# Mutating a minibinder against a UPF0033 domain-containing protein

The target is a UPF0033 domain-containing protein from Alphaproteobacteria.

Target sequence: MQKKIMNIINLSGEVCPMTFVKTRLAIEKINYGERIKVIFDSSEAEVNVPRSLKELNHKIIEINKLDQNNFYIIIEK

Starting binder: MSIFEKIEKKMRFLRQLYNYVEKELEDEDDEDDEETREEIDVSIDYMEEMLRMMRRMLRREGPSKEAKRFDKKINKFDKLLDKIKKKVKN

Here is the predicted structure of the unmutated complex.
């Protein structure tokens, strides 16, 4: 049973705390077991968002660079 | 990093989030879009959840001078959070 990414959310241009706030809101809108992909371009989000997701017991499926300035996180609720 | 250092860093982030919520609530734009309202709601829920988490961390650590100091900080922030929660619910 392969899980589908429900939404791709681009938060490039957002800064703390909005990167976290918008990520949290996106997670609230999906069901448990569903996945979203969120794109960031800030170094603070690269640290703060994964840490905060772990504190909330959400699963981080993947974190990878998209290019020099951008990365994404695939999150499962 | 020690539990107290973890709590200190989290408190700094929560203060940023509190400032965001406080600013949005003072904005006189009555046509606040639904997304902004939802962002405020999730921010408050997160702050409450993190207060509970930090209290659990302190209970697991046990009594100490540092634990009492951070317990006071958490209680002070909880009171601030209560004030803005009343603004949102009304």
């Amino acid at each position: 049973m392969q899980k589908k990414i429900m939404n791709i959310i681009n938060l490039s241009g957002e800064v703390c705390p909005m990167t976290f706030v918008k990520t949290r809101l996106a997670i609230e809108k999906i069901n448990y077991g569903e996945r979203i992909k969120v794109i960031f371009d800030s170094s603070e989000a690269e640290v703060n968002v994964p840490r905060s997701l772990k504190e909330l017991n959400h699963k981080i499926i993947e974190i990878n660079k998209l290019d020099q300035n951008n990365f994404y996180i695939i999150i499962e609720k | 990093m020690s539990i107290f250092e973890k709590i200190e860093k989290k408190m700094r982030f929560l203060r940023q989030l509190y400032n965001y919520v406080e600013k949005e609530l003072e904005d006189e734009d009555d046509e606040d879009d639904e997304e902004t309202r939802e962002e405020i709601d999730v921010s408050i829920d997160y702050m409450e959840e993190m207060l509970r988490m930090m209290r659990r961390m302190l209970r697991r650590e046990g009594p100490s001078k540092e634990a009492k100091r951070f317990d006071k900080k958490i209680n002070k922030f909880d009171k601030l959070l209560d004030k803005i929660k009343k603004k949102v619910k009304n």

All structures and binding outcomes here are predictions from a modelled interface, not measurements.

## Lys10Arg and Glu38Ile

Q: The binder's Lys10, on helix 1, forms a salt bridge with the target's Glu55, while its Glu38, on helix 2, pairs with target Lys29 and touches Leu25. What happens with arginine in place of Lys10 and isoleucine in place of Glu38?

A: Predicted binding is weaker. Arg10 keeps its salt bridge but presses against the target's like-charged Arg51, and Ile38 cannot pair with Lys29. Either could be costly.

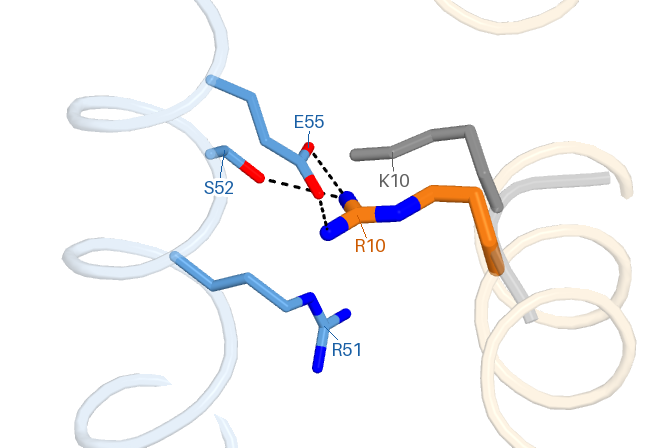
Arginine in place of binder Lys10 near Arg51, Ser52 and Glu55, with the old side chain gray, the new one orange and target residues blue. The close-ups each come from a single predicted structure, whose polar contacts are dashed; the text counts only contacts that most of the models share.

## Val42Ala and Glu49Lys

Q: On helix 2, Val42 rests against the target's Arg24, Leu25 and Glu28, and Glu49 pairs with that same arginine. How does a variant fare with alanine in place of Val42 and lysine in place of Glu49?

A: The modelled interaction gets weaker. Ala42 makes only a backbone hydrogen bond to Arg24, and Lys49 sets a positive charge beside it. Lost packing and repulsion probably both contribute.

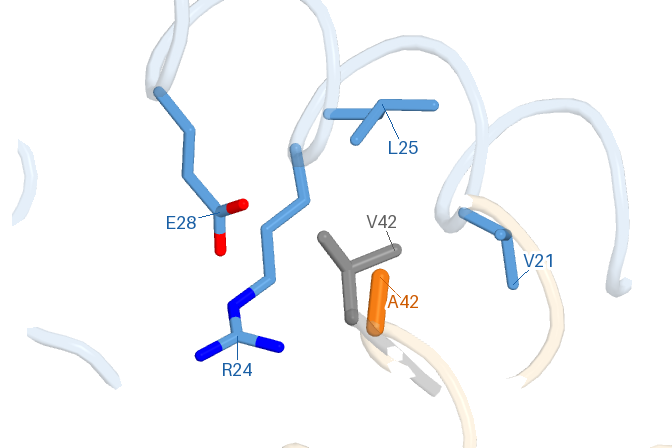
Alanine in place of Val42, near target Val21, Arg24, Leu25 and Glu28.

## Lys10Glu, Glu39Gln and Glu49Leu

Q: Lys10, Glu39 and Glu49 form salt bridges with the target's Glu55, Lys22 and Arg24, respectively. What about glutamate in place of Lys10, glutamine in place of Glu39 and leucine in place of Glu49?

A: This is expected to hurt. No reliable bound arrangement emerges, so blaming the missing charge pairs is an inference.

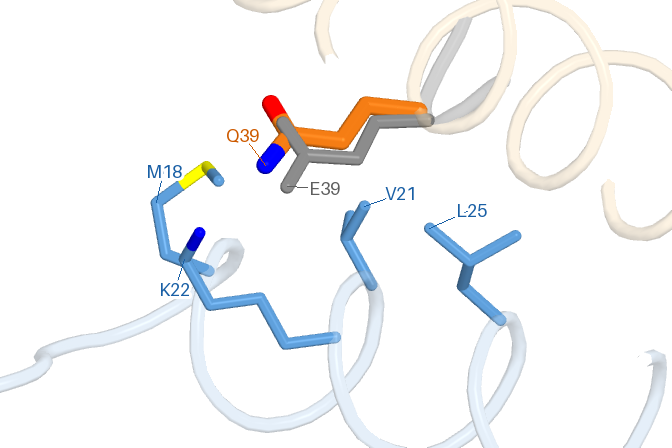
Glutamine in place of Glu39, overlaid on the earlier pose near target Met18, Val21 and Lys22.

## Phe13Ile, Glu38Asp and Glu39Asp

Q: Helix 1's Phe13 covers the target's Cys16, Pro17 and Phe20, while Glu38 and Glu39 reach target Lys29 and Lys22. What follows from isoleucine in place of Phe13 and aspartate in place of both glutamates?

A: Predicted binding is reduced. Ile13 touches only Pro17, and although Asp39 still pairs with Lys22, Asp38 loses Lys29. Shorter reach may be the problem.

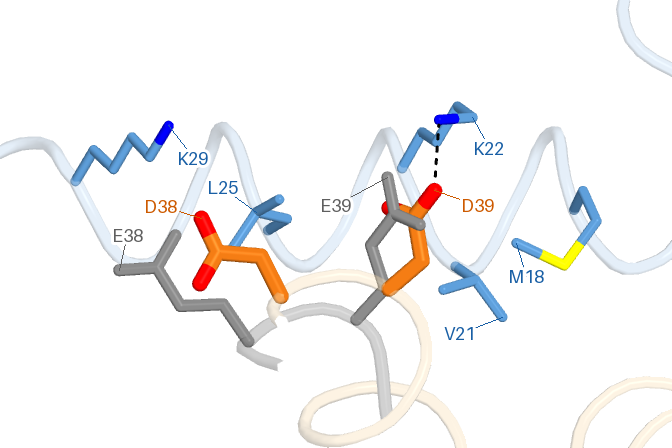
Aspartates in place of Glu38 and Glu39, near target Lys22, Leu25 and Lys29.

## Lys10Tyr and Glu38Trp

Q: Lys10 and Glu38 pair with the target's Glu55 and Lys29. What do tyrosine in place of Lys10 and tryptophan in place of Glu38 do?

A: The modelled interaction gets much weaker, and the binder's placement becomes uncertain. The bulky rings may fit poorly, but there are no dependable contacts to confirm that.

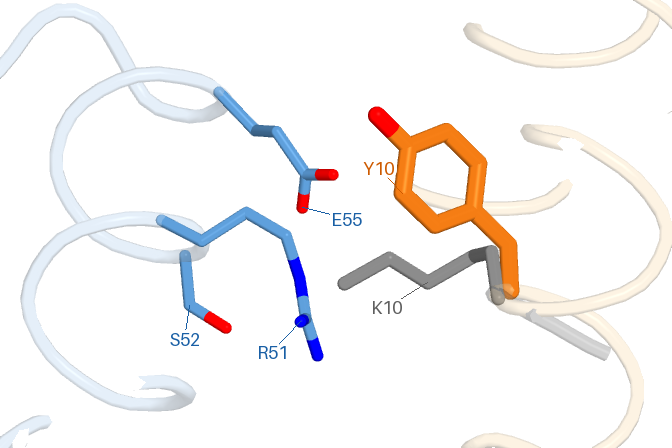
Tyrosine in place of Lys10, overlaid on the earlier pose near target Arg51, Ser52 and Glu55.

## Gln16Phe, Ser43Asp and Glu49Val

Q: Gln16, on helix 1, grazes the target's Cys16 and Pro17. On helix 2, Ser43 brushes target Val21 and Glu49 pairs with Arg24. How about phenylalanine in place of Gln16, aspartate in place of Ser43 and valine in place of Glu49?

A: Predicted binding is far weaker, with no trustworthy pose. Possible causes include a new charge beside nonpolar Val21 and the loss of Arg24's partner.

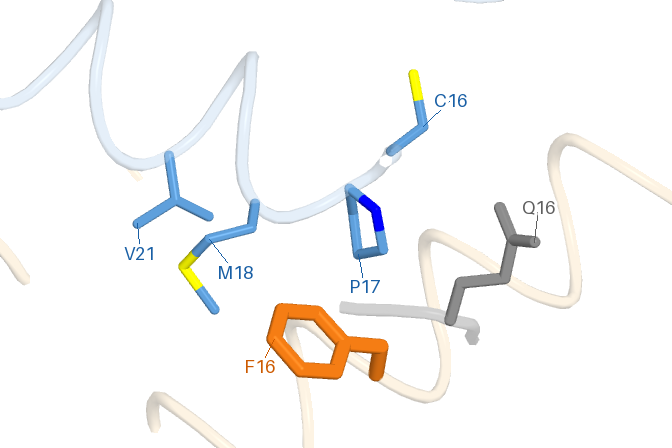
Phenylalanine in place of Gln16, near target Cys16, Pro17 and Met18.

## Glu38Gln and Tyr46Asn

Q: Glu38 pairs with the target's Lys29. Helix 2's Tyr46 lies against target Phe20 and Leu56 and hydrogen-bonds to Glu55. What comes of glutamine in place of Glu38 and asparagine in place of Tyr46?

A: These are expected to hurt badly. The model cannot place the binder with confidence, leaving the cause open, though every variant lacking Glu38 has now lost ground.

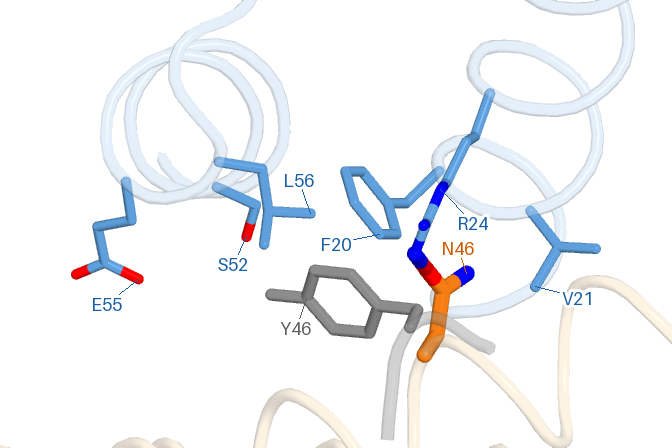
Asparagine in place of Tyr46, near target Phe20, Arg24, Glu55 and Leu56.

## Tyr20Trp and Tyr46Ser

Q: Helix 1's Tyr20 touches the target's Met18, and Tyr46 contacts target Phe20, Glu55 and Leu56. What happens with tryptophan in place of Tyr20 and serine in place of Tyr46?

A: Predicted binding is much stronger, making this the best design so far. Trp20 stays on Met18. Ser46 keeps Phe20 and hydrogen-bonds to Arg24, while the binder's Met50 now reaches Phe20 and Leu56. A small residue may let helix 2 sit more snugly, though neither mutation is tested alone.

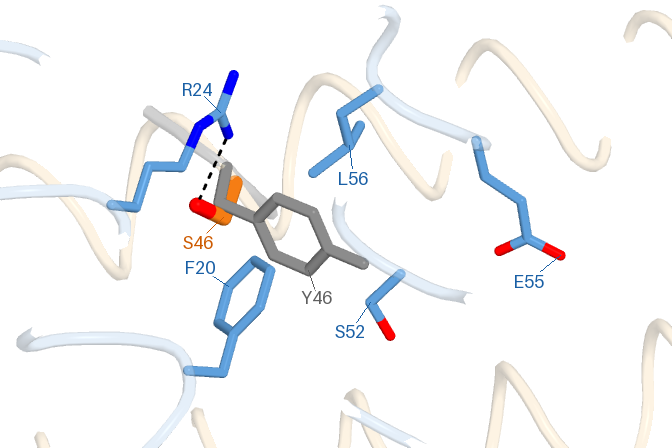
Serine in place of Tyr46, near target Phe20, Arg24, Glu55 and Leu56.

## Lys6Arg, Lys10Leu and Trp20Tyr

Q: Along helix 1, Lys6 has no lasting target contact, Lys10 pairs with the target's Glu55, and Trp20 touches target Met18. What about arginine in place of Lys6, leucine in place of Lys10 and tyrosine in place of Trp20?

A: Predicted binding is improved, and all three carry forward. Arg6 takes over the salt bridge, Leu10 nestles against Glu55, and Tyr20 contacts Pro17 and Met18. Dividing charge pairing and packing between positions 6 and 10 may be what helps. Tryptophan is evidently dispensable here.

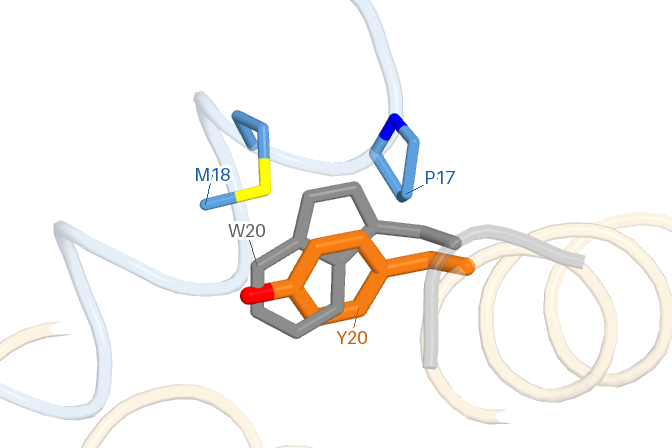
Tyrosine in place of Trp20, beside target Pro17 and Met18.

## Arg6His, Glu39Ser and Glu49Tyr

Q: Arg6 pairs with the target's Glu55, Glu39 touches target Met18, Val21 and Lys22, and Glu49 contacts Arg24 and Leu56. How does the binder fare with histidine in place of Arg6, serine in place of Glu39 and tyrosine in place of Glu49?

A: The modelled interaction gets far weaker, and no convincing pose remains. Losing the charged partners of Glu55 and Arg24 is a plausible cause.

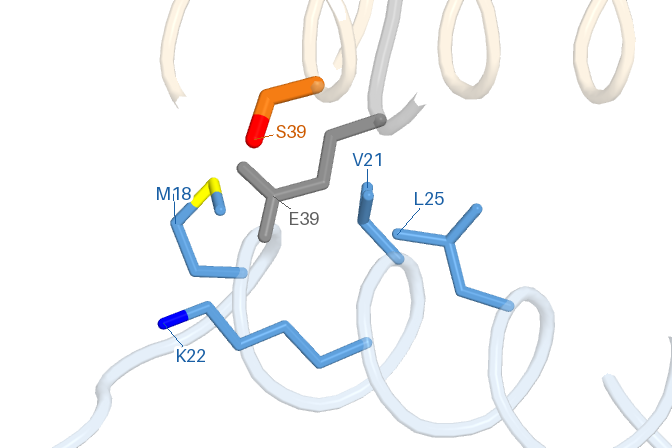
Serine in place of Glu39, near target Met18, Val21 and Lys22.

## Lys9Phe and Phe13Leu

Q: Helix 1's Lys9 lies against the target's like-charged Arg51, and Phe13 touches target Cys16, Pro17, Phe20 and Ser52. What do phenylalanine in place of Lys9 and leucine in place of Phe13 bring?

A: They are expected to help, and this becomes the best design so far. Phe9 spreads across Asn48, Arg51 and Ser52, while Leu13 keeps only Phe20. Trading repulsion for an aromatic face against arginine may explain the gain, although the binder's Arg12 now sits near Arg51 and the mutations' effects cannot be separated.

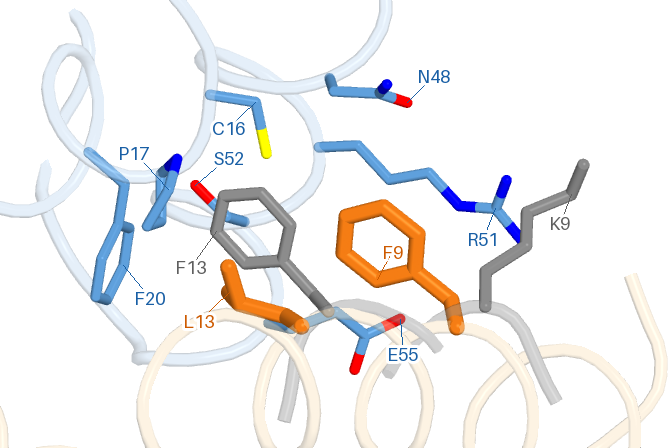
Leucine in place of Phe13 and phenylalanine in place of Lys9, near target Phe20, Asn48, Arg51 and Ser52.

## Gln16Lys, Glu39Lys and Ser46Glu

Q: Gln16 touches the target's Pro17, Glu39 its Val21 and Lys22, and Ser46 its Phe20. What follows from lysine in place of both Gln16 and Glu39, with glutamate in place of Ser46?

A: Predicted binding is sharply reduced. Lys16 adds contact with Cys16, but Lys39 faces the like-charged Lys22. Glu46 pairs with Arg24 while the binder's Glu49 loses that salt bridge, suggesting an exchange of partners with little benefit.

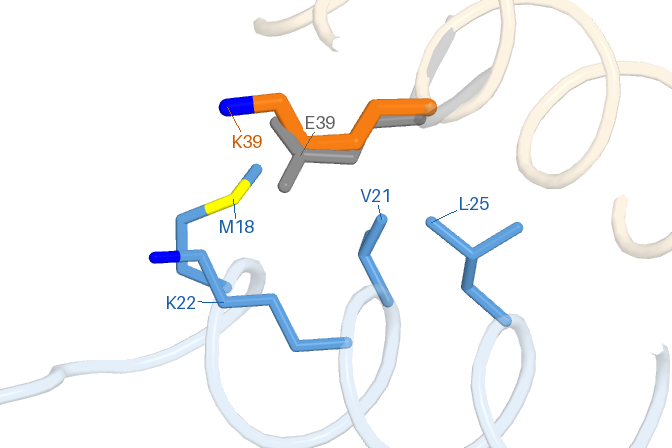
Lysine in place of Glu39, near target Met18, Val21 and Lys22.

## Arg6Trp and Gln16Lys

Q: Arg6 lies along the target's Glu55 and pairs with it, while Gln16 touches target Pro17. What about tryptophan in place of Arg6 and lysine in place of Gln16?

A: Predicted binding is much weaker. Trp6 contacts Arg51 and Glu55 but cannot form a salt bridge. Lys16 again puts a charge against the largely nonpolar Cys16 and Pro17, so either mutation could be responsible.

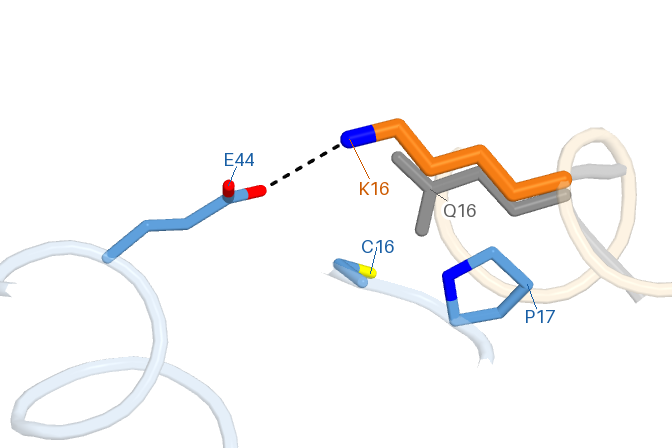
Lysine in place of Gln16, with target Cys16, Pro17 and Glu44.

## Met1Gln and Glu39Asn

Q: Met1, at the binder's flexible tip, touches the target's Arg51, and Glu39 rests on target Val21 and Lys22. What happens with glutamine in place of Met1 and asparagine in place of Glu39?

A: Predicted binding is essentially unchanged, and the variant is not kept. Gln1 hydrogen-bonds to Arg51, and Asn39 touches Met18 and Val21. The binder's Glu35 pairs with Lys22, perhaps making a charge at position 39 unnecessary.

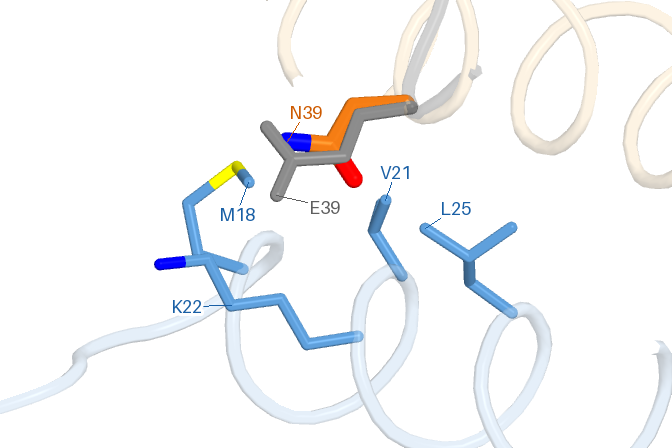
Asparagine in place of Glu39, near target Met18, Val21 and Lys22.

## Val42Asn and Ser43Phe

Q: Val42 sits against the target's Arg24, Leu25 and Glu28, and Ser43 skims target Val21. How do asparagine in place of Val42 and phenylalanine in place of Ser43 fare?

A: They are expected to hurt considerably, and the model finds no dependable pose. Asparagine may suit Leu25 poorly, or the ring may crowd Val21.

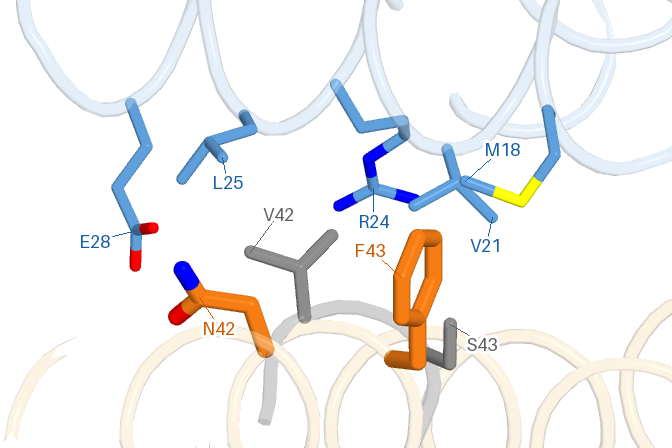
Asparagine in place of Val42 and phenylalanine in place of Ser43, overlaid on the earlier pose near target Val21, Arg24 and Leu25.

## Glu5Gln and Gln16Phe

Q: Helix 1's Glu5 only grazes the target's Arg51, and Gln16 touches target Pro17. What comes of glutamine in place of Glu5 and phenylalanine in place of Gln16?

A: The modelled interaction stays about the same, so neither is adopted. Gln5 makes no persistent contact, and Phe16 covers Cys16 and Pro17. The ring seems tolerated here, hinting that the earlier Phe16 variant suffered from its other mutations.

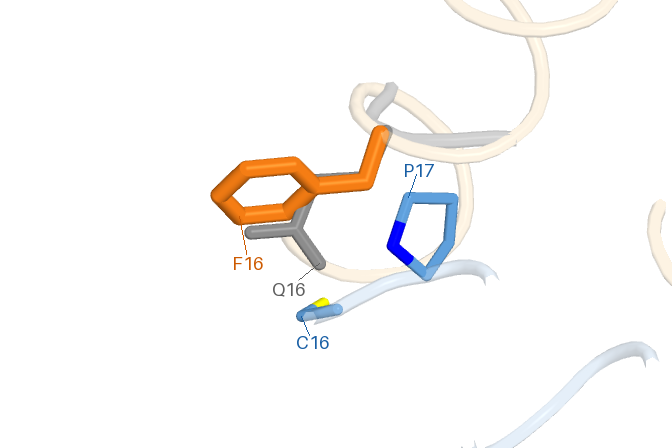
Phenylalanine in place of Gln16, beside target Cys16 and Pro17.

## What this target wants from a binder

The best design overall carries Arg6, Phe9, Leu10, Leu13 and Ser46. Its modelled interface is confident, and predicted binding is far stronger than at the start.

Final binder: MSIFERIEFLMRLLRQLYNYVEKELEDEDDEDDEETREEIDVSIDSMEEMLRMMRRMLRREGPSKEAKRFDKKINKFDKLLDKIKKKVKN

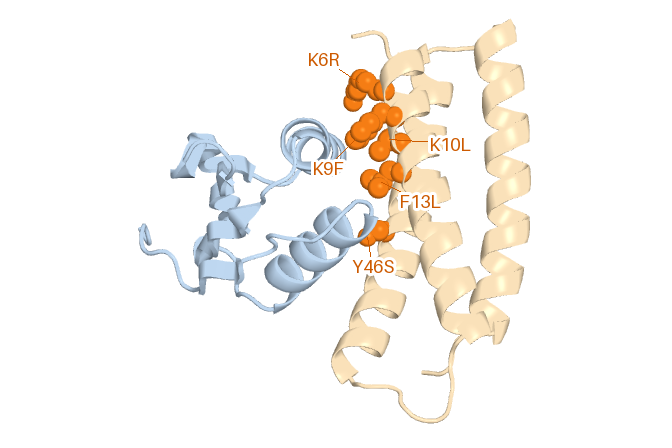
The final complex, with the target pale blue, the binder pale orange and side chains that differ from the start as orange spheres.

On helix 1, the predictions favor arginine at position 6 for the target's Glu55, with leucine at 10 alongside and an aromatic ring at 9 against target Arg51. Leucines at 13 and 17 and tyrosine at 20 cover the target's nonpolar Pro17, Met18 and Phe20.

On helix 2, they favor serine at 46 against target Phe20, valine at 42 against Leu25, and glutamates at 38 and 49 for Lys29 and Arg24. Smallness alone may not suffice at 46, since the asparagine variant fares badly. Positions 1, 5, 16 and 39 appear to allow some substitution.

The predictions argue against lysine at 16, positive charges facing the target's Lys22 or Arg24, bulk or charge at 43, and giving up the salt bridges at 6, 38 and 49. Because every variant combines mutations, these position-by-position preferences remain inferences.